Substitutions in a minibinder against a DUF2190 family protein

An aspartate stands out from a loop of the DUF2190 family protein from Paraburkholderia, a negative charge on a site made largely of nonpolar side chains and glycines. This protein is the target of a 77-residue helical minibinder. Every structure and every change in binding described here is computed, and none is measured.

Target sequence: MQNFIQKGSTLTFTLATAVASGQLVMVGALPCVAQGPYPANVEGEYRCVGVYEFPAAAADTAKAGAAAYFDGEKIVVEGDVCVGIYVADKAVNSSVARVRLNGVAMPPVAAG

Starting binder sequence: SNSYVEMLIEDPGFARQVMAKAVYLKDAAERRGSKLARRIYEEILRQLEEAYREAQSDDSPDAQQFRRDYEAFRAAQ

A model of the two together, with the target as the first chain:
């Protein structure tokens, strides 16, 4: 079991907007988490893999394994920008969701 | 943002996934009017174009594959 890796992969980006530590942001197609607070136009370190808790729409419910979307501020169960999957059930009235980021992967789609 | 451009050129699998996601986001922007999907789509196009320009002088197998994939992607637009 366990292979590993830990905080391995951080990537370096300079973004045009300021970010807070732990903030989910899109870098192109890639959902990333800021590893610290950075002003606009200052180089920072980001992680684009892993499991994180993010703000989520309180009214949504989701089962573990469902695709998780990002609306620009919070995780939503239905949306246009997939950022990963829920790794635990998200109950109604919870203001957070636990999500595994999956890089640039598309939402799961049944084979047609 | 330069790390992202390097990833596009150096990892054809990543670049193809980015292109597939761009197609999905373009559709979301057009069908549902999503401003977020449109902004991300437009940023992806800019980054792909920058990567294509940088890849022109790179004869590595990965850069050659990226150029072919990008050209196929643009032709399908």
């Amino acid at each position: 079991m366990q292979n590993f890796i830990q905080k391995g992969s951080t990537l370096t980006f300079t973004l045009a907007t300021a970010v807070a530590s732990g903030q989910l942001v899109m870098v192109g197609a890639l959902p990333c988490v800021a590893q610290g607070p950075y002003p606009a136009n200052v180089e920072g370190e980001y992680r684009c893999v892993g499991v994180y808790e993010f703000p989520a729409a309180a009214a949504d419910t989701a089962k573990a394994g469902a695709a998780a979307y990002f609306d620009g501020e919070k995780i939503v169960v239905e949306g246009d920008v997939c950022v990963g999957i829920y790794v635990a059930d998200k109950a109604v009235n919870s203001s957070v969701a636990r999500v595994r980021l999956n890089g640039v992967a598309m939402p799961p789609v049944a084979a047609g | 943002s330069n790390s992202y451009v390097e990833m596009l050129i150096e990892d054809p699998g990543f670049a193809r996934q980015v292109m597939a996601k761009a197609v999905y986001l373009k559709d979301a922007a057009e069908r549902r009017g999503s401003k977020l999907a449109r902004r991300i789509y437009e940023e992806i196009l800019r980054q792909l174009e920058e990567a294509y320009r940088e890849a022109q002088s790179d004869d590595s197998p990965d850069a050659q594959q990226f150029r072919r994939d990008y050209e196929a992607f643009r032709a399908a637009q």

The binder's first helix lies against the target's strand residues Leu11 to Phe13 and reaches Val27 and Ala29. Its second helix runs past target Val104, Ala29 and Met106 to that aspartate, Asp80, and its third covers target Asp71, Val81, Met26 and Gly28. Each mutant carries one substitution and is compared with the template, the best design so far, which at first is the starting binder.

Problem. What happens when Lys21, in the binder's second helix, is changed to Asn?

Solution. Computed binding goes down sharply. The lysine lies against target Ala29 and Val104 and hydrogen bonds to the backbone of Ala29 and Cys82, whereas the mutant cannot be placed reliably on the target. Asparagine is probably too short to reach those backbone groups, and it lacks the long nonpolar stem.

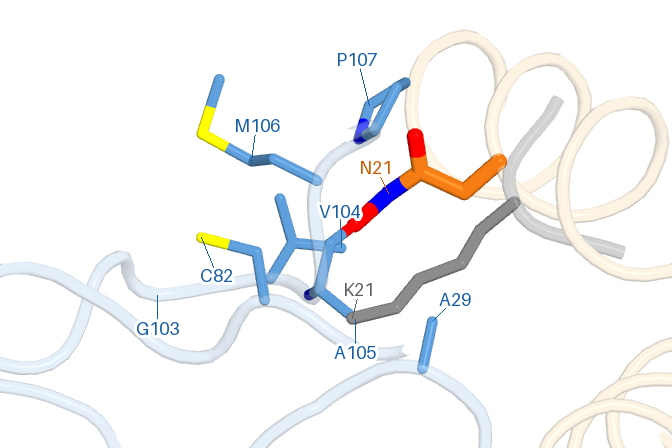
Binder Lys21 to Asn near target Ala29, Cys82 and Val104, with the old side chain gray, the new one orange and target residues blue. Throughout, dashed lines are the polar contacts of just the one model drawn; the discussion ignores those that don't recur across predictions.

Problem. How does the binder respond to Ala37 to Lys, in its third helix?

Solution. This mutant's computed binding goes far down. The alanine only grazes target Asp80, and with lysine the predicted arrangement of the complex is uncertain. Although the charge complements an aspartate, there may be no room for so long a side chain.

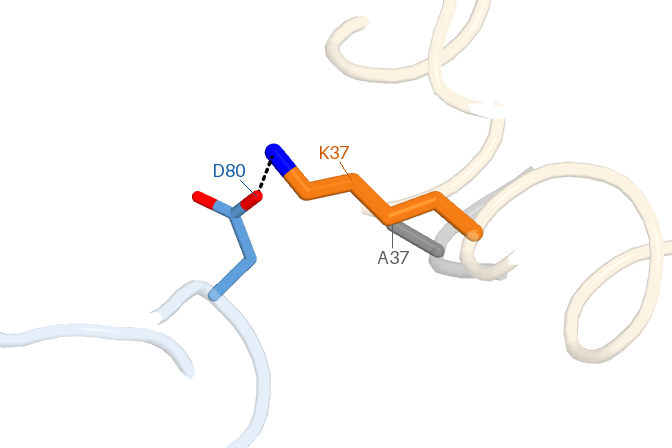
Binder Ala37 to Lys beside target Asp80.

Problem. What follows from Phe14 to Tyr, in the binder's second helix?

Solution. Computed binding goes down. Either ring rests on target Val104, though elsewhere binder Leu25 loses touch with target Val81. The added hydroxyl may be unwelcome in these nonpolar surroundings.

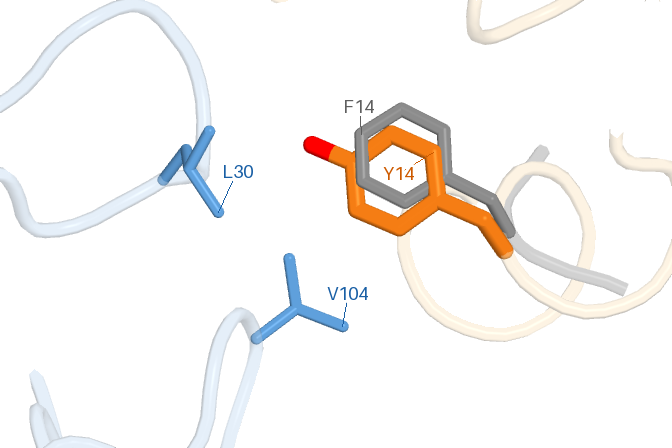
Binder Phe14 to Tyr with target Leu30 and Val104.

Problem. What does Ile44 to Tyr do in the binder's third helix?

Solution. It sends computed binding steeply down. Isoleucine fits against target Gly28 and Ala29, while the mutant has no dependable docking position. Such small target residues let the helix approach closely, and a large ring would plausibly hold it away.

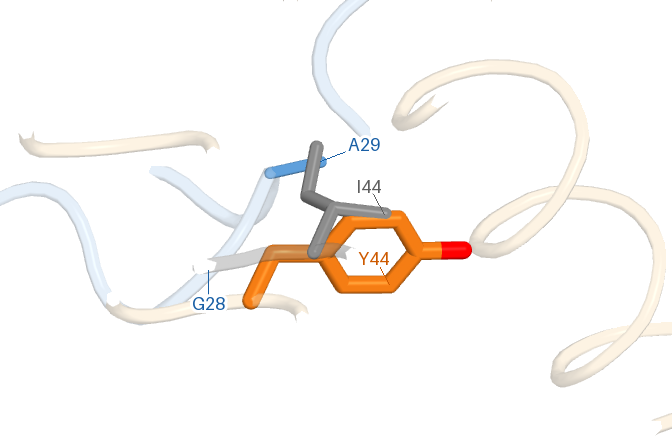
Binder Ile44 to Tyr facing target Gly28 and Ala29.

Problem. How does Leu36 to Ala, early in the binder's third helix, compare with the template?

Solution. Computed binding goes down by a wide margin. Leucine spans target Asp71 and Val81, and without it the model cannot settle on a complex. A lone methyl group presumably leaves that surface uncovered.

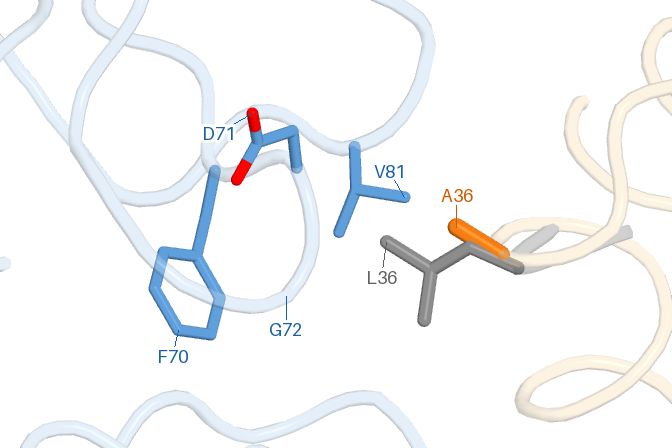
Binder Leu36 to Ala among target Phe70, Asp71, Gly72 and Val81.

Problem. What is the effect of Val18 to Ile, in the binder's second helix?

Solution. Computed binding goes a long way down. Valine nestles against target Ala29 and Val104, but the isoleucine mutant yields no trustworthy placement. The space appears too tight for even one extra carbon.

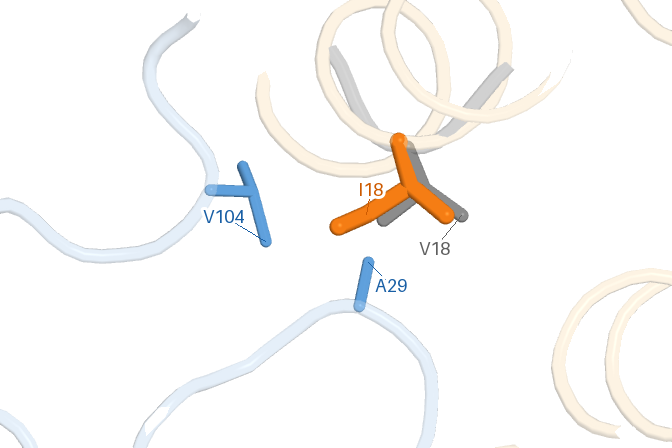
Binder Val18 to Ile, overlaid on the template's pose, with target Ala29 and Val104.

Problem. Where does Glu43 to Phe, in the binder's third helix, leave the design?

Solution. With this substitution, computed binding goes down heavily. Glutamate lies over target Gly28, and the mutant's position on the target is unresolved. A glycine leaves polar backbone exposed, which a rigid nonpolar ring may suit poorly.

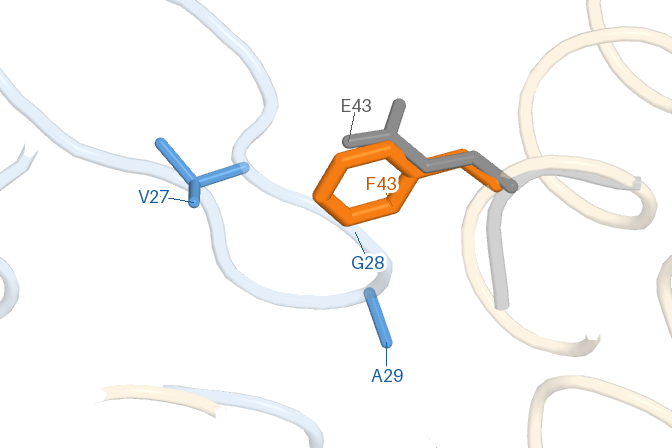
Binder Glu43 to Phe, overlaid on the template's pose, with target Val27, Gly28 and Ala29.

Problem. What if the binder's Val18 is changed to Thr?

Solution. Computed binding stays about level, and the template is kept. Threonine only brushes target Ala29 and Val104, where valine sits snugly. It has nearly valine's shape, so together with the isoleucine result this suggests that size matters more here than strict hydrophobicity.

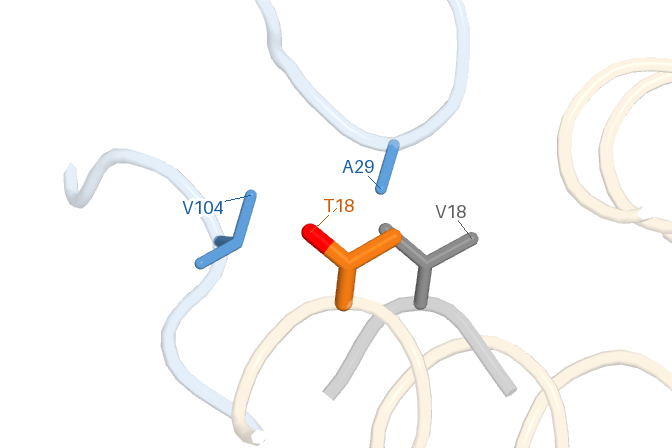
Binder Val18 to Thr next to target Ala29 and Val104.

Problem. How does the binder fare with Ile44 to Met?

Solution. Its computed binding goes down markedly. Isoleucine's fit on target Gly28 and Ala29 gives way to a complex too uncertain to interpret. Methionine and tyrosine both reach farther than isoleucine and lack its early branch, so a compact shape seems to be what this spot favors.

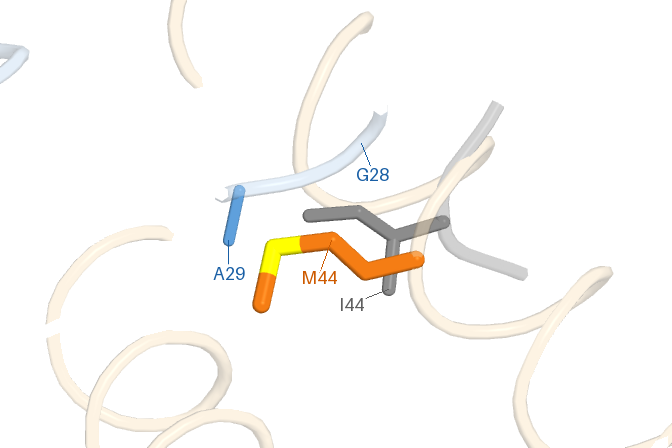
Binder Ile44 to Met opposite target Gly28 and Ala29.

Problem. What comes of Ser34 to Asp, in the loop between the binder's second and third helices?

Solution. Computed binding goes down greatly. The serine presses against target Asp80 and hydrogen bonds to it, while the mutant finds no convincing way to dock. Replacing a hydrogen bond donor with a second negative charge probably turns attraction into repulsion.

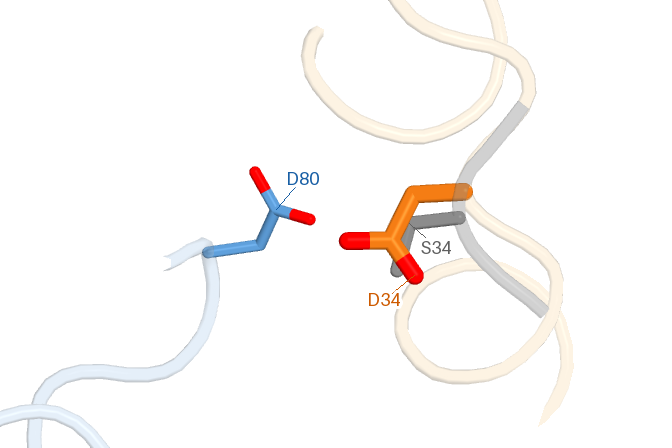
Binder Ser34 to Asp, overlaid on the template's pose, with target Asp80.

Problem. What happens with the binder's Phe14 changed to Glu?

Solution. Here computed binding goes far down. The ring that covers target Val104 is gone, and no reliable complex emerges. Tyrosine's hydroxyl costs something and a full charge costs more, consistent with a position that prefers a nonpolar side chain.

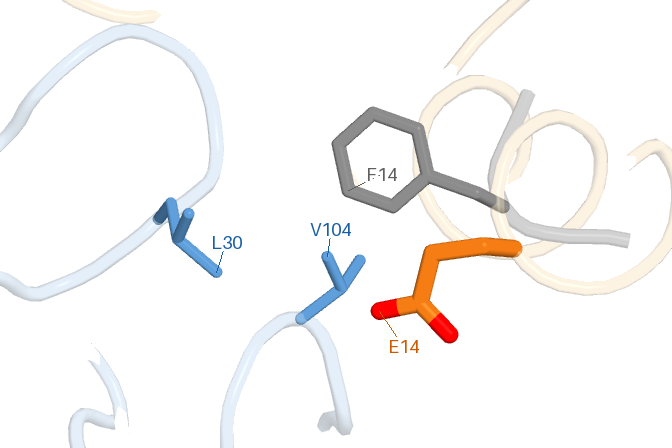
Binder Phe14 to Glu near target Leu30 and Val104.

Problem. How does Gln17 to Glu, in the binder's second helix, affect the design?

Solution. Computed binding goes down. Both side chains lean on target Val104, so the contacts do not explain the difference. Possibly a charge is harder to shield from water beside valine than a neutral amide is.

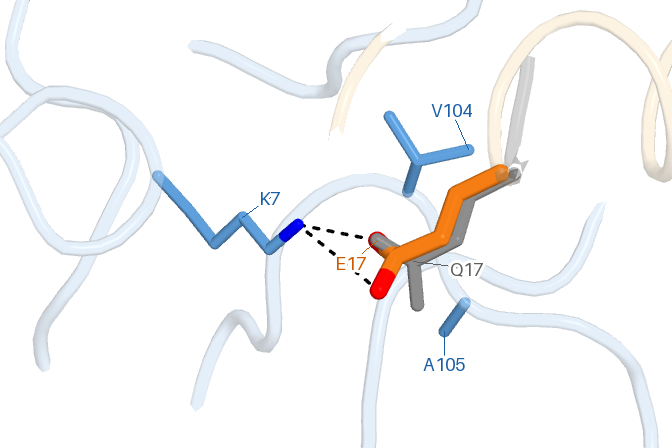
Binder Gln17 to Glu with target Lys7, Val104 and Ala105.

Problem. What does Gly13 to Glu do near the start of the binder's second helix?

Solution. Computed binding goes up strongly, and this mutant becomes the template. Neither residue keeps contact with the target. Elsewhere, binder Lys21 gains a hydrogen bond to the backbone of target Ala105, and binder Glu43 gains one to the backbone of target Gly28. Binder Leu25 leaves target Val81, so that contact seems dispensable. Glutamate favors a helix more than glycine does, and its charge suits a helix's beginning, so it may steady the binder's shape.

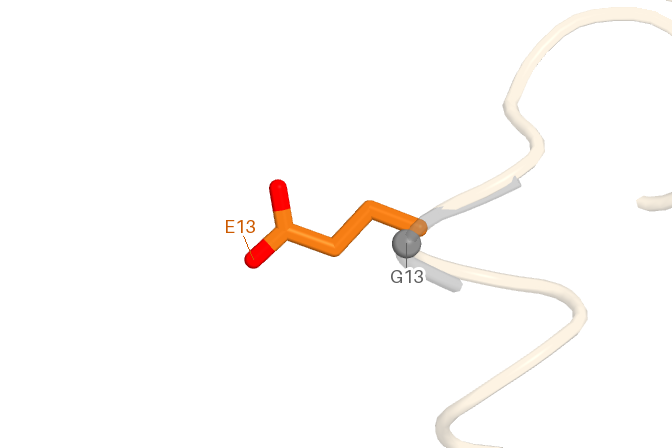
Binder Gly13 to Glu, with no target residue close enough to draw.

Problem. With Glu13 in the template, what is the effect of Gln47 to Phe, in the binder's third helix?

Solution. Computed binding goes down steeply. Glutamine skims target Val27 and Gly28, whereas phenylalanine packs against both. More contact need not mean a better design, and the ring may disturb the fit of its neighbors, though the contacts reveal no cause.

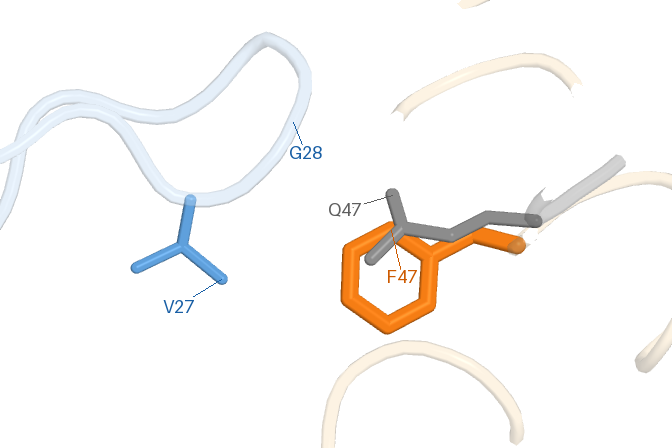
Binder Gln47 to Phe beside target Val27 and Gly28.

Problem. What results from changing the binder's Glu43 to Ser?

Solution. The substitution takes computed binding far down. In this template the glutamate both covers target Gly28 and hydrogen bonds to its backbone. Serine hardly reaches that glycine and makes no such bond, probably because it is too short.

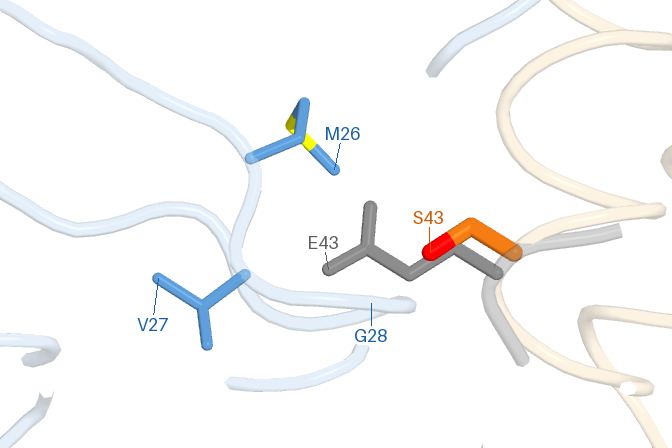
Binder Glu43 to Ser with target Met26, Val27 and Gly28.

Problem. How does Ser57 to Gly, late in the binder's third helix, turn out?

Solution. Computed binding goes down sharply. Neither residue has a lasting contact with the target, yet the hydrogen bonds from binder Lys21 to target Ala105 and from binder Glu43 to target Gly28 disappear. These are the bonds that arrived when Gly13 was replaced, which suggests that glycine loosens the helices supporting the interface.

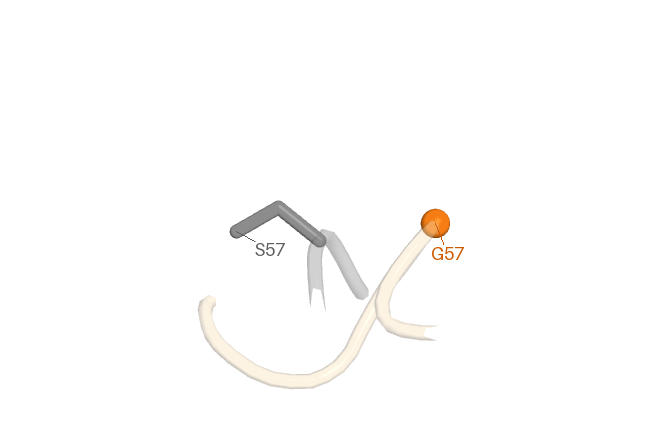
Binder Ser57 to Gly, with no target residue within drawing range.

Problem. What about changing the binder's Glu43 to Arg?

Solution. Computed binding goes down by a large amount. Arginine lightly touches target Met26 and Gly28, losing glutamate's close fit and backbone hydrogen bond. Phenylalanine, serine and arginine all fare badly here, so the position may need both moderate length and a hydrogen bond acceptor.

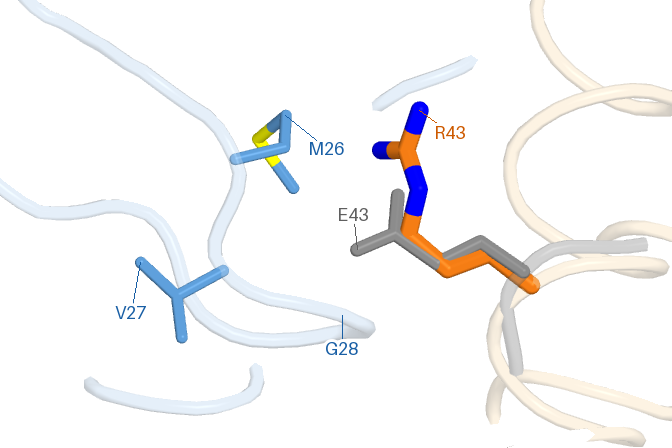
Binder Glu43 to Arg near target Met26, Val27 and Gly28.

Problem. What follows from Glu6 to Arg, in the binder's first helix?

Solution. Computed binding goes up, and the substitution is kept. Neither side chain makes steady contact with the target, so the contacts offer no explanation. Arginine might stabilize the helix by pairing with the binder's own Glu10, one turn along.

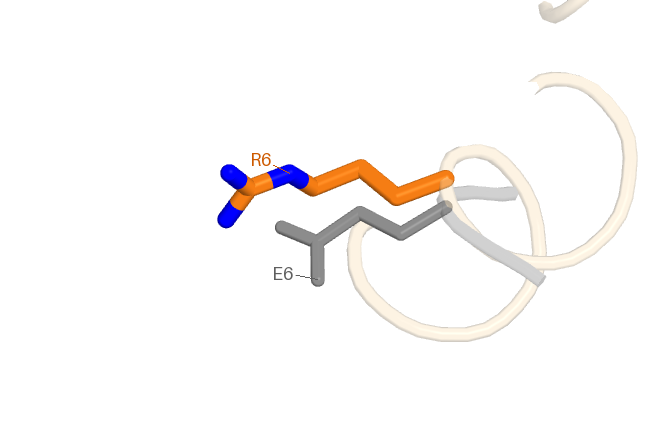
Binder Glu6 to Arg, with no target residue near enough to show.

The best design overall carries Gly13 to Glu and Glu6 to Arg. Its computed binding is far above that of the starting binder, and its interface is predicted with confidence.

Final binder sequence: SNSYVRMLIEDPEFARQVMAKAVYLKDAAERRGSKLARRIYEEILRQLEEAYREAQSDDSPDAQQFRRDYEAFRAAQ

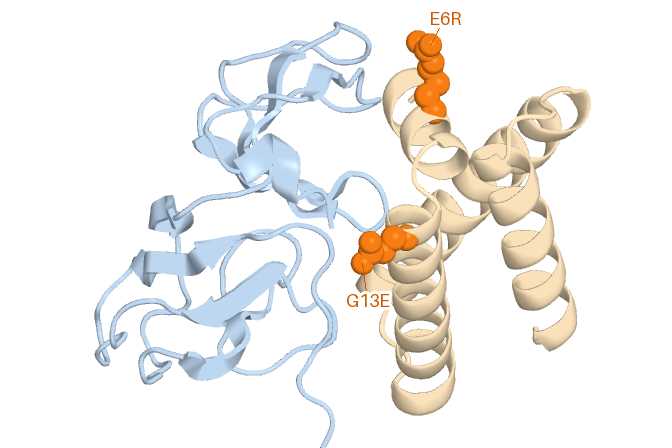
The whole final complex, with the target pale blue, the binder pale orange and the substituted side chains Arg6 and Glu13 as orange spheres.

The predictions favor a binder that fits this target closely and meets its exposed backbone. Binder position 21 needs a long donor such as lysine, which in the final model hydrogen bonds to the backbone of target Cys82 and Ala105. Target Asp80 is served by the hydroxyl of binder Ser34 and a salt bridge from Arg32. Over target Gly28, binder position 43 prefers glutamate, although the final model shows its packing without the hydrogen bond.

The favored packing residues on the binder are a nonpolar ring at 14, a neutral glutamine at 17, a valine-sized side chain at 18, leucine at 36 and a compact isoleucine at 44. Binder Ser3, Tyr4, Met7, Tyr24, Ala28 and Ile40 also contribute contacts, but like Arg32 they are untested by substitution.

The predictions argue against extra bulk or length at binder positions 18, 37, 44 and 47, shorter side chains at 21, 36 and 43, and negative charge at 14, 17 and 34. They also disfavor glycine at helical positions 13 and 57. Both computed gains come from residues with no steady target contact, so the predictions favor preserving this binding face and tuning the helices that hold it.